Designing a minibinder against glucose dehydrogenase

The chemical problem at this site was how to cover an exposed strand edge and the two helical faces beside it. The edge offered backbone groups in need of hydrogen-bond partners, while the flanks offered aliphatic and aromatic side chains bordered by charges. The target was a glucose dehydrogenase sequence from Pseudomonadota, and the binder had 70 residues. Every structure here was computed, and every gain, loss or tie was an estimate from calculation, not a measurement.

Target sequence: MNRLLGKTAVITGGATGIGHAAARRFIEEGAFVFIFGRRQEALDAAVAELGPNARAVKGSVSDLADLDRLYAAVKAERGTLDIVFANAGTGSLLPLGEITAEQIDETSIPM

Starting binder: SREQARTFAALLKAFPGFRRVGVEREPAYGFTAIYLENEEGQKITFIAYEPPPASDEAVIERILERLEAQ

Structure prediction before any mutation:
């Protein structure tokens, strides 16, 4: 079923675990997916399995320049973005509630 | 996480003009969905994920339900 037909998604931590499972399912539903992760070998294996509607971008969510490069790649190939699945960095000290309206609405989000 | 905040900040820098229009929390499925729109009516959904005991398939299906509703 094409629940995401024509949508463009970014998945951090998308080469393994739930990130990879999400990438596969989003593509099955008609999306184009950019997976982002640190290990080139894992990204290469993931893209080979996911097929032509996946792209890989190597980088770390701890590096703002890598994140900028990720979003630039999305703009260059797709023009727009519909979905971000922020999976990488799980197990952190930041509970879900700290990604709140206050933190998101502030122009001074820590950099 | 700090990493998720960085991912969100970089998103807003790359796609300027988007503002939060809604938030849905799914603690049983370990995620918060943040809904963004710009003045042109374009939409981005940002999913902040923190793993729960629920299975990956259950989490992904719930995410799809939320994405579909937008």
């Amino acid at each position: 079923m094409n629940r995401l037909l024509g949508k463009t998604a970014v998945i951090t931590g998308g080469a393994t675990g739930i990130g990879h499972a999400a990438a596969r399912r989003f593509i099955e539903e008609g999306a184009f997916v950019f997976i982002f992760g640190r290990r080139q070998e894992a990204l290469d294996a993931a893209v080979a399995e996911l097929g032509p509607n996946a792209r890989a971008v190597k980088g770390s969510v701890s590096d703002l320049a890598d994140l900028d490069r990720l979003y630039a790649a999305v703009k260059a190939e797709r023009g727009t973005l519909d979905i971000v699945f922020a999976n990488a960095g799980t197990g952190s000290l930041l509970p879900l509630g700290e990604i709140t309206a206050e933190q998101i609405d502030e122009t001074s989000i820590p950099m | 996480s700090r990493e998720q905040a960085r991912t969100f900040a970089a998103l807003l820098k790359a796609f300027p003009g988007f503002r939060r229009v809604g938030v849905e929390r799914e603690p049983a499925y370990g995620f918060t969905a943040i809904y963004l729109e710009n003045e042109e009516g374009q939409k981005i959904t940002f999913i902040a994920y923190e793993p729960p005991p629920a299975s990956d398939e259950a989490v992904i299906e719930r995410i799809l339900e939320r994405l579909e509703a937008q």

In the starting model, the binder's third strand paired with the target's backbone at Asp82, Val84 and Ala86. Its first helix lay against target Leu67 and Tyr71, and its second against target Ile18, Arg25 and Phe26. Substitutions always refer to the binder, and each candidate was built on and compared with the baseline, the best design so far.

The first candidate combined R20Q and A48L. Binder Arg20 had rested on target Ala101, and Ala48 had grazed target Ala86 and Leu96. The pair scored level with the baseline and was not kept. Gln20 had no steady partner, and Leu48 added only a faint touch on target Ile99, so the extra hydrophobic bulk apparently found little to bury.

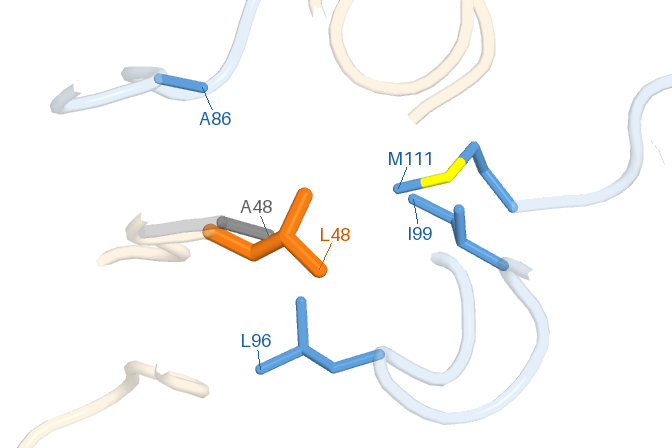
A48L beside target Ala86, Leu96 and Ile99, with the old side chain gray, the new one orange and target residues blue. In every panel, a dashed line is a polar contact in that particular model; the discussion ignores those that don't recur across predictions.

Next came E65A with L67R, both in the second helix. Binder Glu65 had only brushed target Arg3, whereas binder Leu67 had packed against target Leu4, Phe26 and Ile83. The prediction was essentially unchanged, and the baseline stayed. Arg67 kept Leu4 but lost the other partners and sat near the like charge of target Lys7. The pose shifted, and new contacts along the third strand may have compensated.

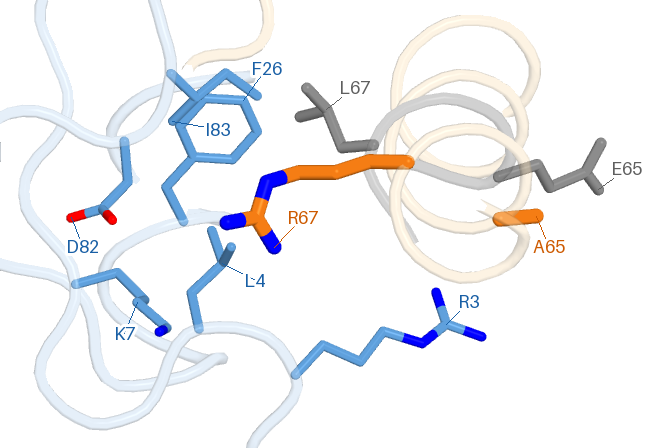
L67R and E65A with target Arg3, Leu4, Lys7, Phe26 and Ile83.

R6Y replaced an arginine lying against target Ser62 and Leu64. It scored neither above nor below the baseline and was set aside. Tyrosine covered the same residues, which suggested that this spot used the body of the side chain more than its charge.

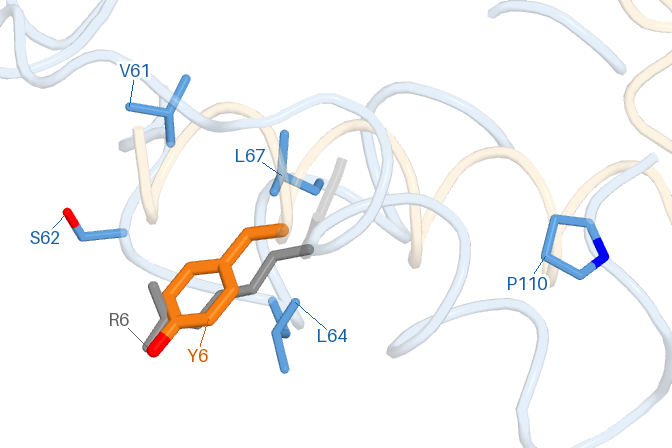
R6Y near target Ser62 and Leu64.

T7S was paired with E50Q. Binder Thr7 had packed on target Leu67 and hydrogen-bonded through its backbone to target Tyr71, while Glu50 had skimmed target Ser92. This candidate also tied and was dropped. Ser7 preserved those contacts and added a hydrogen bond to Tyr71, and Gln50 stayed peripheral. Packing by binder Arg6 and Phe8 slipped, perhaps cancelling any benefit.

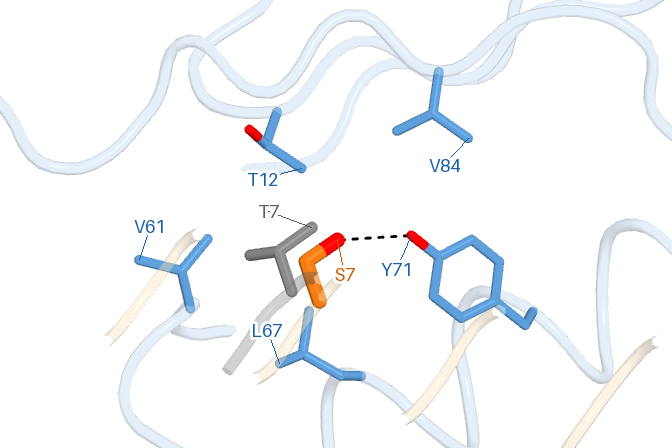
T7S among target Thr12, Val61, Leu67 and Tyr71.

E68T altered a glutamate that both leaned on target Arg3 and formed a salt bridge with it. The design came out even, leaving the baseline in place. Thr68 retained the packing without the charge pair, and binder Leu64 now reached Arg3 too. An exposed salt bridge competes with water, which may be why its loss cost so little.

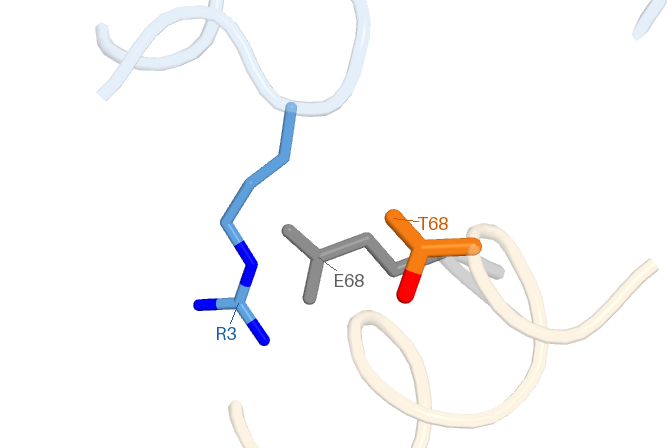
E68T beside target Arg3.

In the third strand, I44Y changed an isoleucine in only glancing contact with target Leu81 and Asp82. It scored below the baseline and was discarded. Tyr44 actually packed more closely on both residues, so the contacts did not explain the decline. A large ring may have fitted poorly beside the paired strands, or lacked isoleucine's strong preference for a sheet.

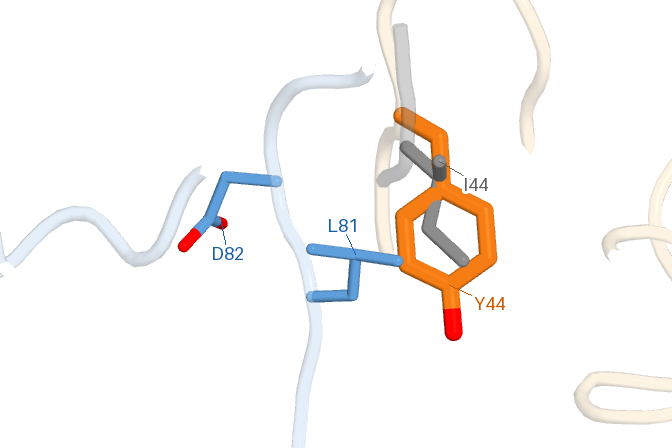
I44Y against target Leu81 and Asp82.

Another candidate joined I34V to E68D. Binder Ile34 had no lasting target contact, and Glu68 was the salt-bridge partner of target Arg3. The result was a draw, and neither substitution was retained. Val34 just reached target Leu96, while Asp68 packed on Arg3 but, presumably being too short, did not bridge to it.

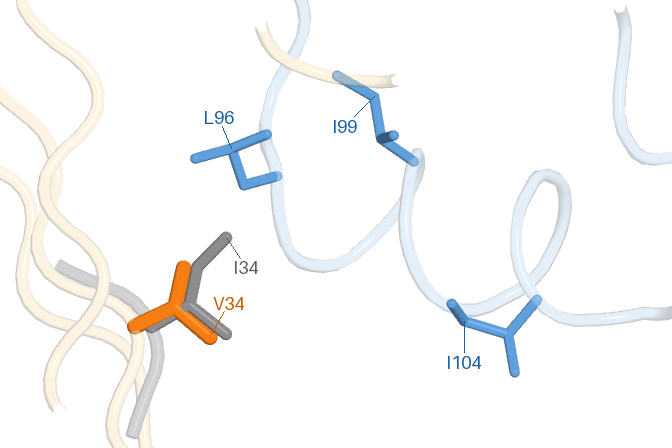
I34V with target Leu96, Ile99 and Ile104.

F15I and E68Y were then made together. Binder Phe15, in the loop after the first helix, had nestled among target Tyr71, Lys75, Thr80 and Leu81, and Glu68 had paired with target Arg3. The candidate came out far behind in the prediction and was rejected. Ile15 held only Tyr71, and Tyr68 packed on Arg3 without a salt bridge. The pose moved, and binder Gln4 lost its hydrogen bond to target Ala86. Since other replacements at 68 had been tolerated, the missing phenyl ring was the likelier cause, although neither substitution was tested alone.

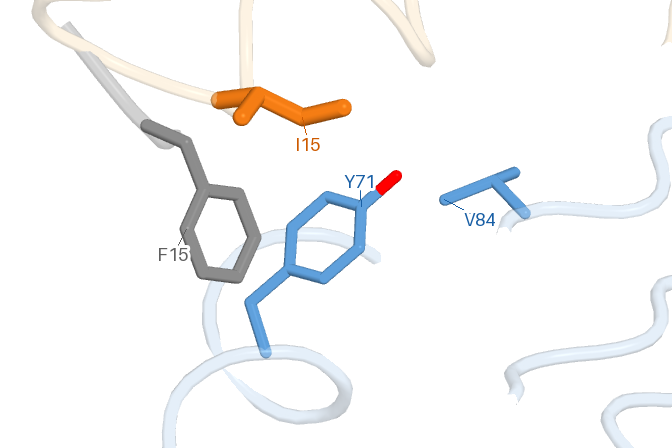
F15I with target Tyr71 and Val84, the old binder laid onto the new pose.

L64H acted on a binder leucine surrounded by target Leu4, Arg25, Phe26 and Glu29. It scored about the same as the baseline and was not adopted. His64 kept all these neighbours and added target Arg3. With charged residues lining much of this patch, a polar ring was plausibly as suitable as leucine.

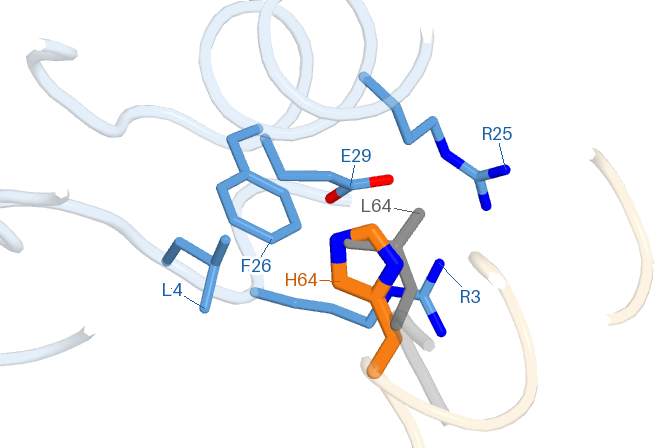
L64H among target Arg3, Leu4, Arg25, Phe26 and Glu29.

I47P fell within the strand pairing, where binder Ile47 had made backbone hydrogen bonds to target Val84 and Ala86 and packed on Phe85. It scored far below the baseline, which was retained. Pro47 still touched Phe85 and bonded to Ala86, but the bond to Val84 was gone. Proline has no amide hydrogen to donate and fits a regular strand poorly, so it most likely damaged the sheet shared by the two proteins.

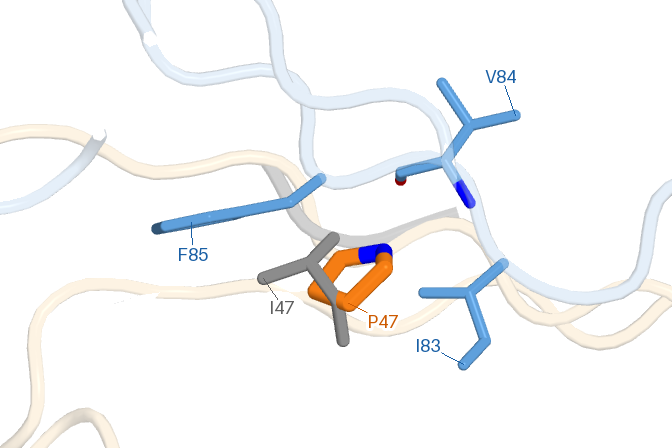
I47P alongside target Ile83, Val84 and Phe85.

E68D was also tried alone, shortening the glutamate that bridged to target Arg3. It made no appreciable difference and was left out. Again the salt bridge disappeared while binder Asp68 and Leu64 packed on Arg3, reinforcing the inference that this charge pair was dispensable.

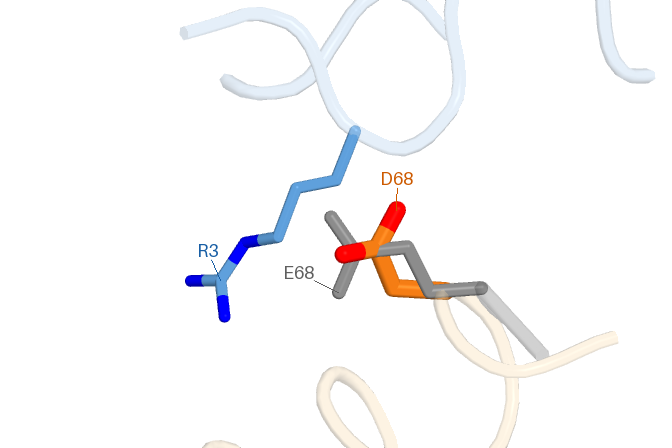
E68D next to target Arg3.

At the amino terminus, S1D replaced a serine that hovered near target Gly89 and Ser92. The candidate was on a par with the baseline and went no further. Asp1 brushed the same loop, now including target Leu94, but found no charged partner there.

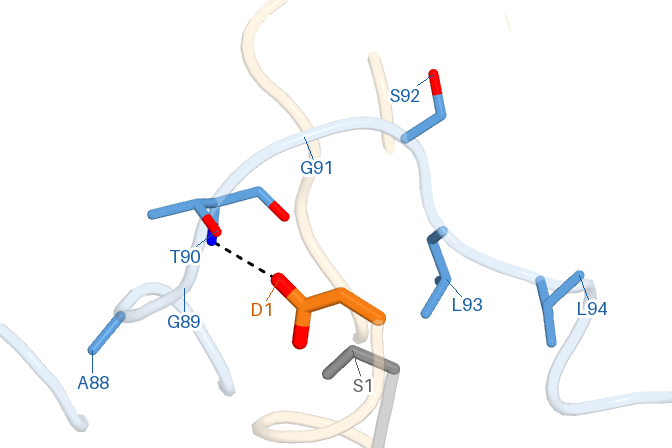
S1D by the target loop containing Gly89, Ser92 and Leu94.

A14L came with K43L. Binder Ala14 had packed on target Tyr71 and hydrogen-bonded through its backbone to target Lys75, while Lys43 had lightly touched target Leu81 and Asp82. Together they scored level, and the baseline stood. Leu14 extended to target Asp68 and Ala72, and Leu43 remained marginal. The added contact lay on a partly polar rim, where a leucine probably had little to gain.

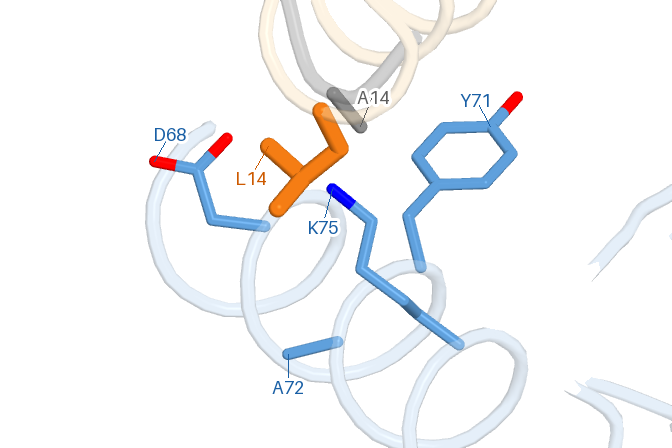
A14L with target Asp68, Tyr71, Ala72 and Lys75.

F31Y added a hydroxyl to a second-strand residue with no steady hold on the target. The prediction hardly moved, and the substitution was not carried forward. Tyr31 made no steady contact either. Elsewhere, binder Glu68 lost its salt bridge to target Arg3 as binder Leu64 gained contact with that arginine, seemingly an inconsequential exchange.

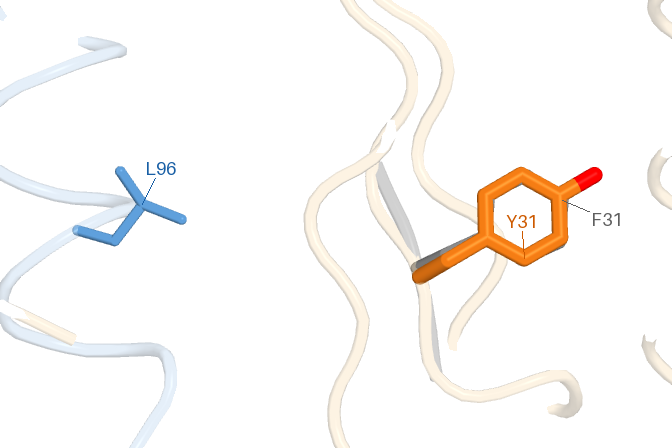
F31Y shown with target Leu96.

S1A and R20D changed the serine near target Gly89 and Ser92 and the arginine resting on target Ala101. This candidate matched the baseline without replacing it. Neither new residue held a target contact, although binder Ile44 settled onto target Leu81. Position 20 had now been positive, neutral and negative in designs that fared alike, suggesting its charge mattered little.

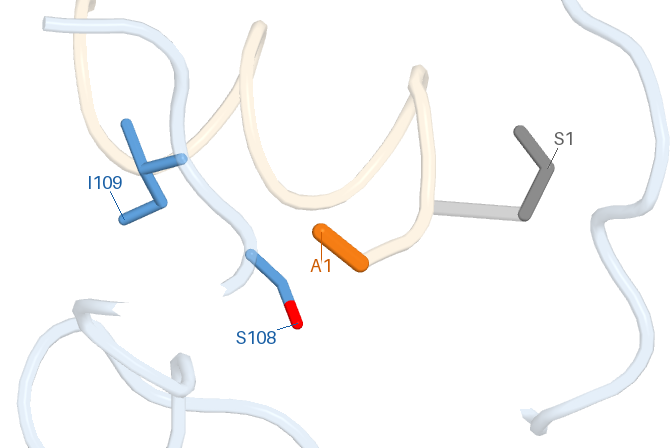
S1A with target Ser108 and Ile109, the old binder laid onto the new pose.

T7V was combined with R66D. Binder Thr7 had lain on target Leu67 with its backbone bonded to target Tyr71, and Arg66 had no steady target partner. The candidate came out ahead in the prediction and became the baseline. Val7 kept the old contacts and also packed on target Thr12 and Val61, and binder Tyr49 gained a backbone hydrogen bond to target Ala88. Valine has threonine's shape with a methyl in place of the hydroxyl, which plausibly suited this largely nonpolar recess, where serine had brought no evident gain. Asp66 made no steady contact, but an effect through charge or helix stability could not be excluded, so the credit belonged to the pair.

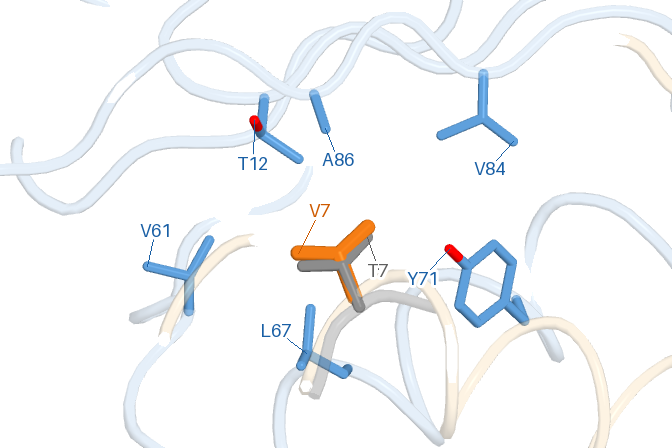
T7V among target Thr12, Val61, Leu67 and Tyr71.

On that background, E50T replaced a third-strand glutamate that now packed against target Leu96. It scored above the baseline and was carried forward with T7V and R66D. Thr50 only grazed target Ala88, and the pose shifted, so added contact at this position was not the explanation. A short, strand-favoring residue may have let the binder settle better. Removing the charge was perhaps not enough, since glutamine had tied earlier, albeit alongside T7S.

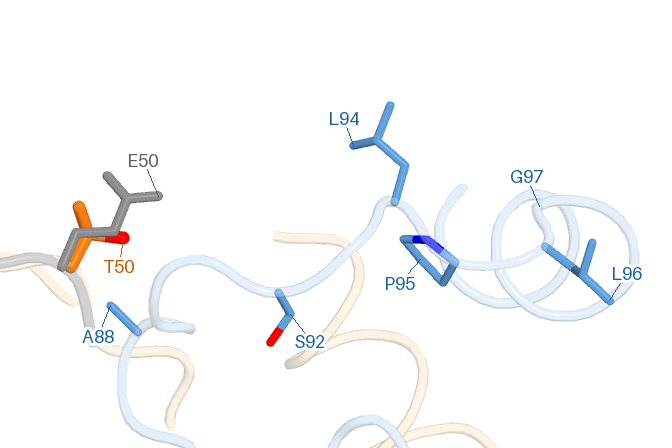
E50T near target Ala88, Ser92, Leu94 and Leu96.

Q42M and T45V both lay in the third strand. Binder Gln42 had skimmed target Thr80, and Thr45 had made backbone hydrogen bonds to target Asp82 and Val84. The pair scored far below the baseline and was abandoned. Met42 packed on Thr80 and Val45 preserved the backbone bonds, though binder Leu67 lost touch with target Phe26. These changes hardly accounted for so large a drop. Losing polar side chains near target Asp82 may have been costly, but the two substitutions were not separated.

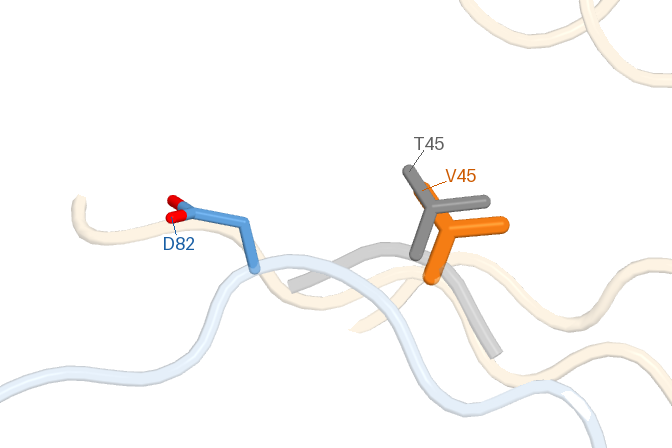
T45V beside target Asp82.

R25P changed a first-strand binder arginine that just reached target Pro110. It came out behind in the prediction and was not kept. Pro25 had no steady target contact, but so faint a touch was unlikely to have mattered much. More probably, proline disturbed the binder's own sheet.

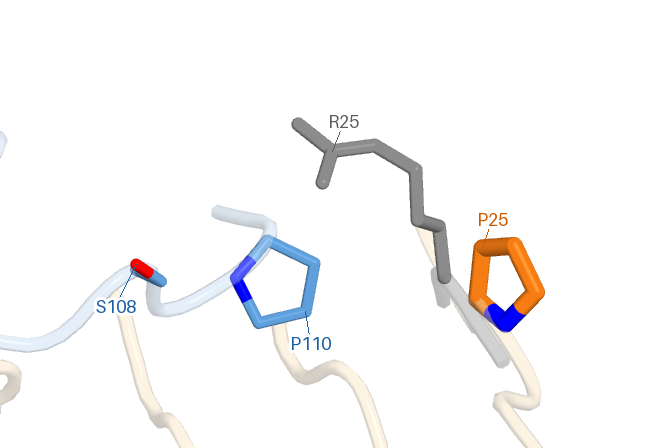
R25P with target Ser108 and Pro110.

The best design overall carried T7V, E50T and R66D. It scored far above the starting binder and had a confidently predicted interface, though whether it really binds remained unknown.

Final binder: SREQARVFAALLKAFPGFRRVGVEREPAYGFTAIYLENEEGQKITFIAYTPPPASDEAVIERILEDLEAQ

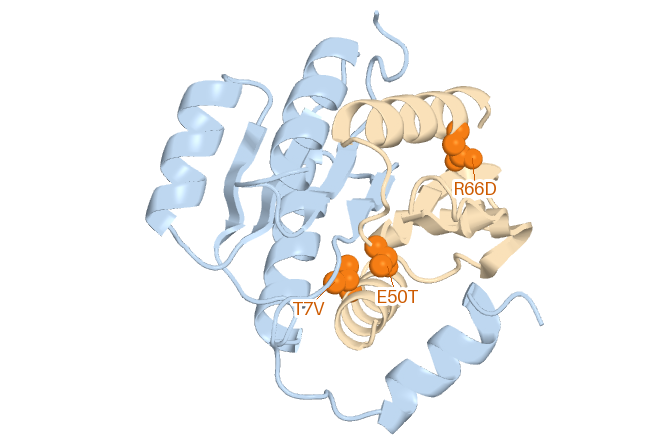
The final complex, with the target pale blue, the binder pale orange and the side chains that differ from the start as orange spheres.

The predictions favored, above all, an intact strand along the target's exposed edge. Binder Thr45, Ile47 and Tyr49 supplied backbone hydrogen bonds from target Asp82 to Ala88, with binder Phe46, Ile47 and Tyr49 covering the adjacent nonpolar surface. This strand was best served by isoleucine rather than tyrosine at 44, threonine at 50, and the polar pair Gln42 and Thr45.

On one flank, the models favored a small, branched hydrophobic residue at binder position 7, tested together with Asp66, and apparently an aromatic ring at 15 against target Tyr71 and Leu81. On the other, binder Ile60, Ile63, Leu64 and Leu67 covered the surface around target Ile18 and Phe26. Positions 60 and 63 went untested, while 64 tolerated histidine and 67 accepted arginine with a shifted pose. Binder positions 1, 6 and 20 were permissive, and 68 did not need its salt bridge. The changes to avoid, on these predictions, were proline in the binder's strands, a bulky ring at 44, hydrophobic replacement of 42 and 45 together, and probably any trimming of Phe15.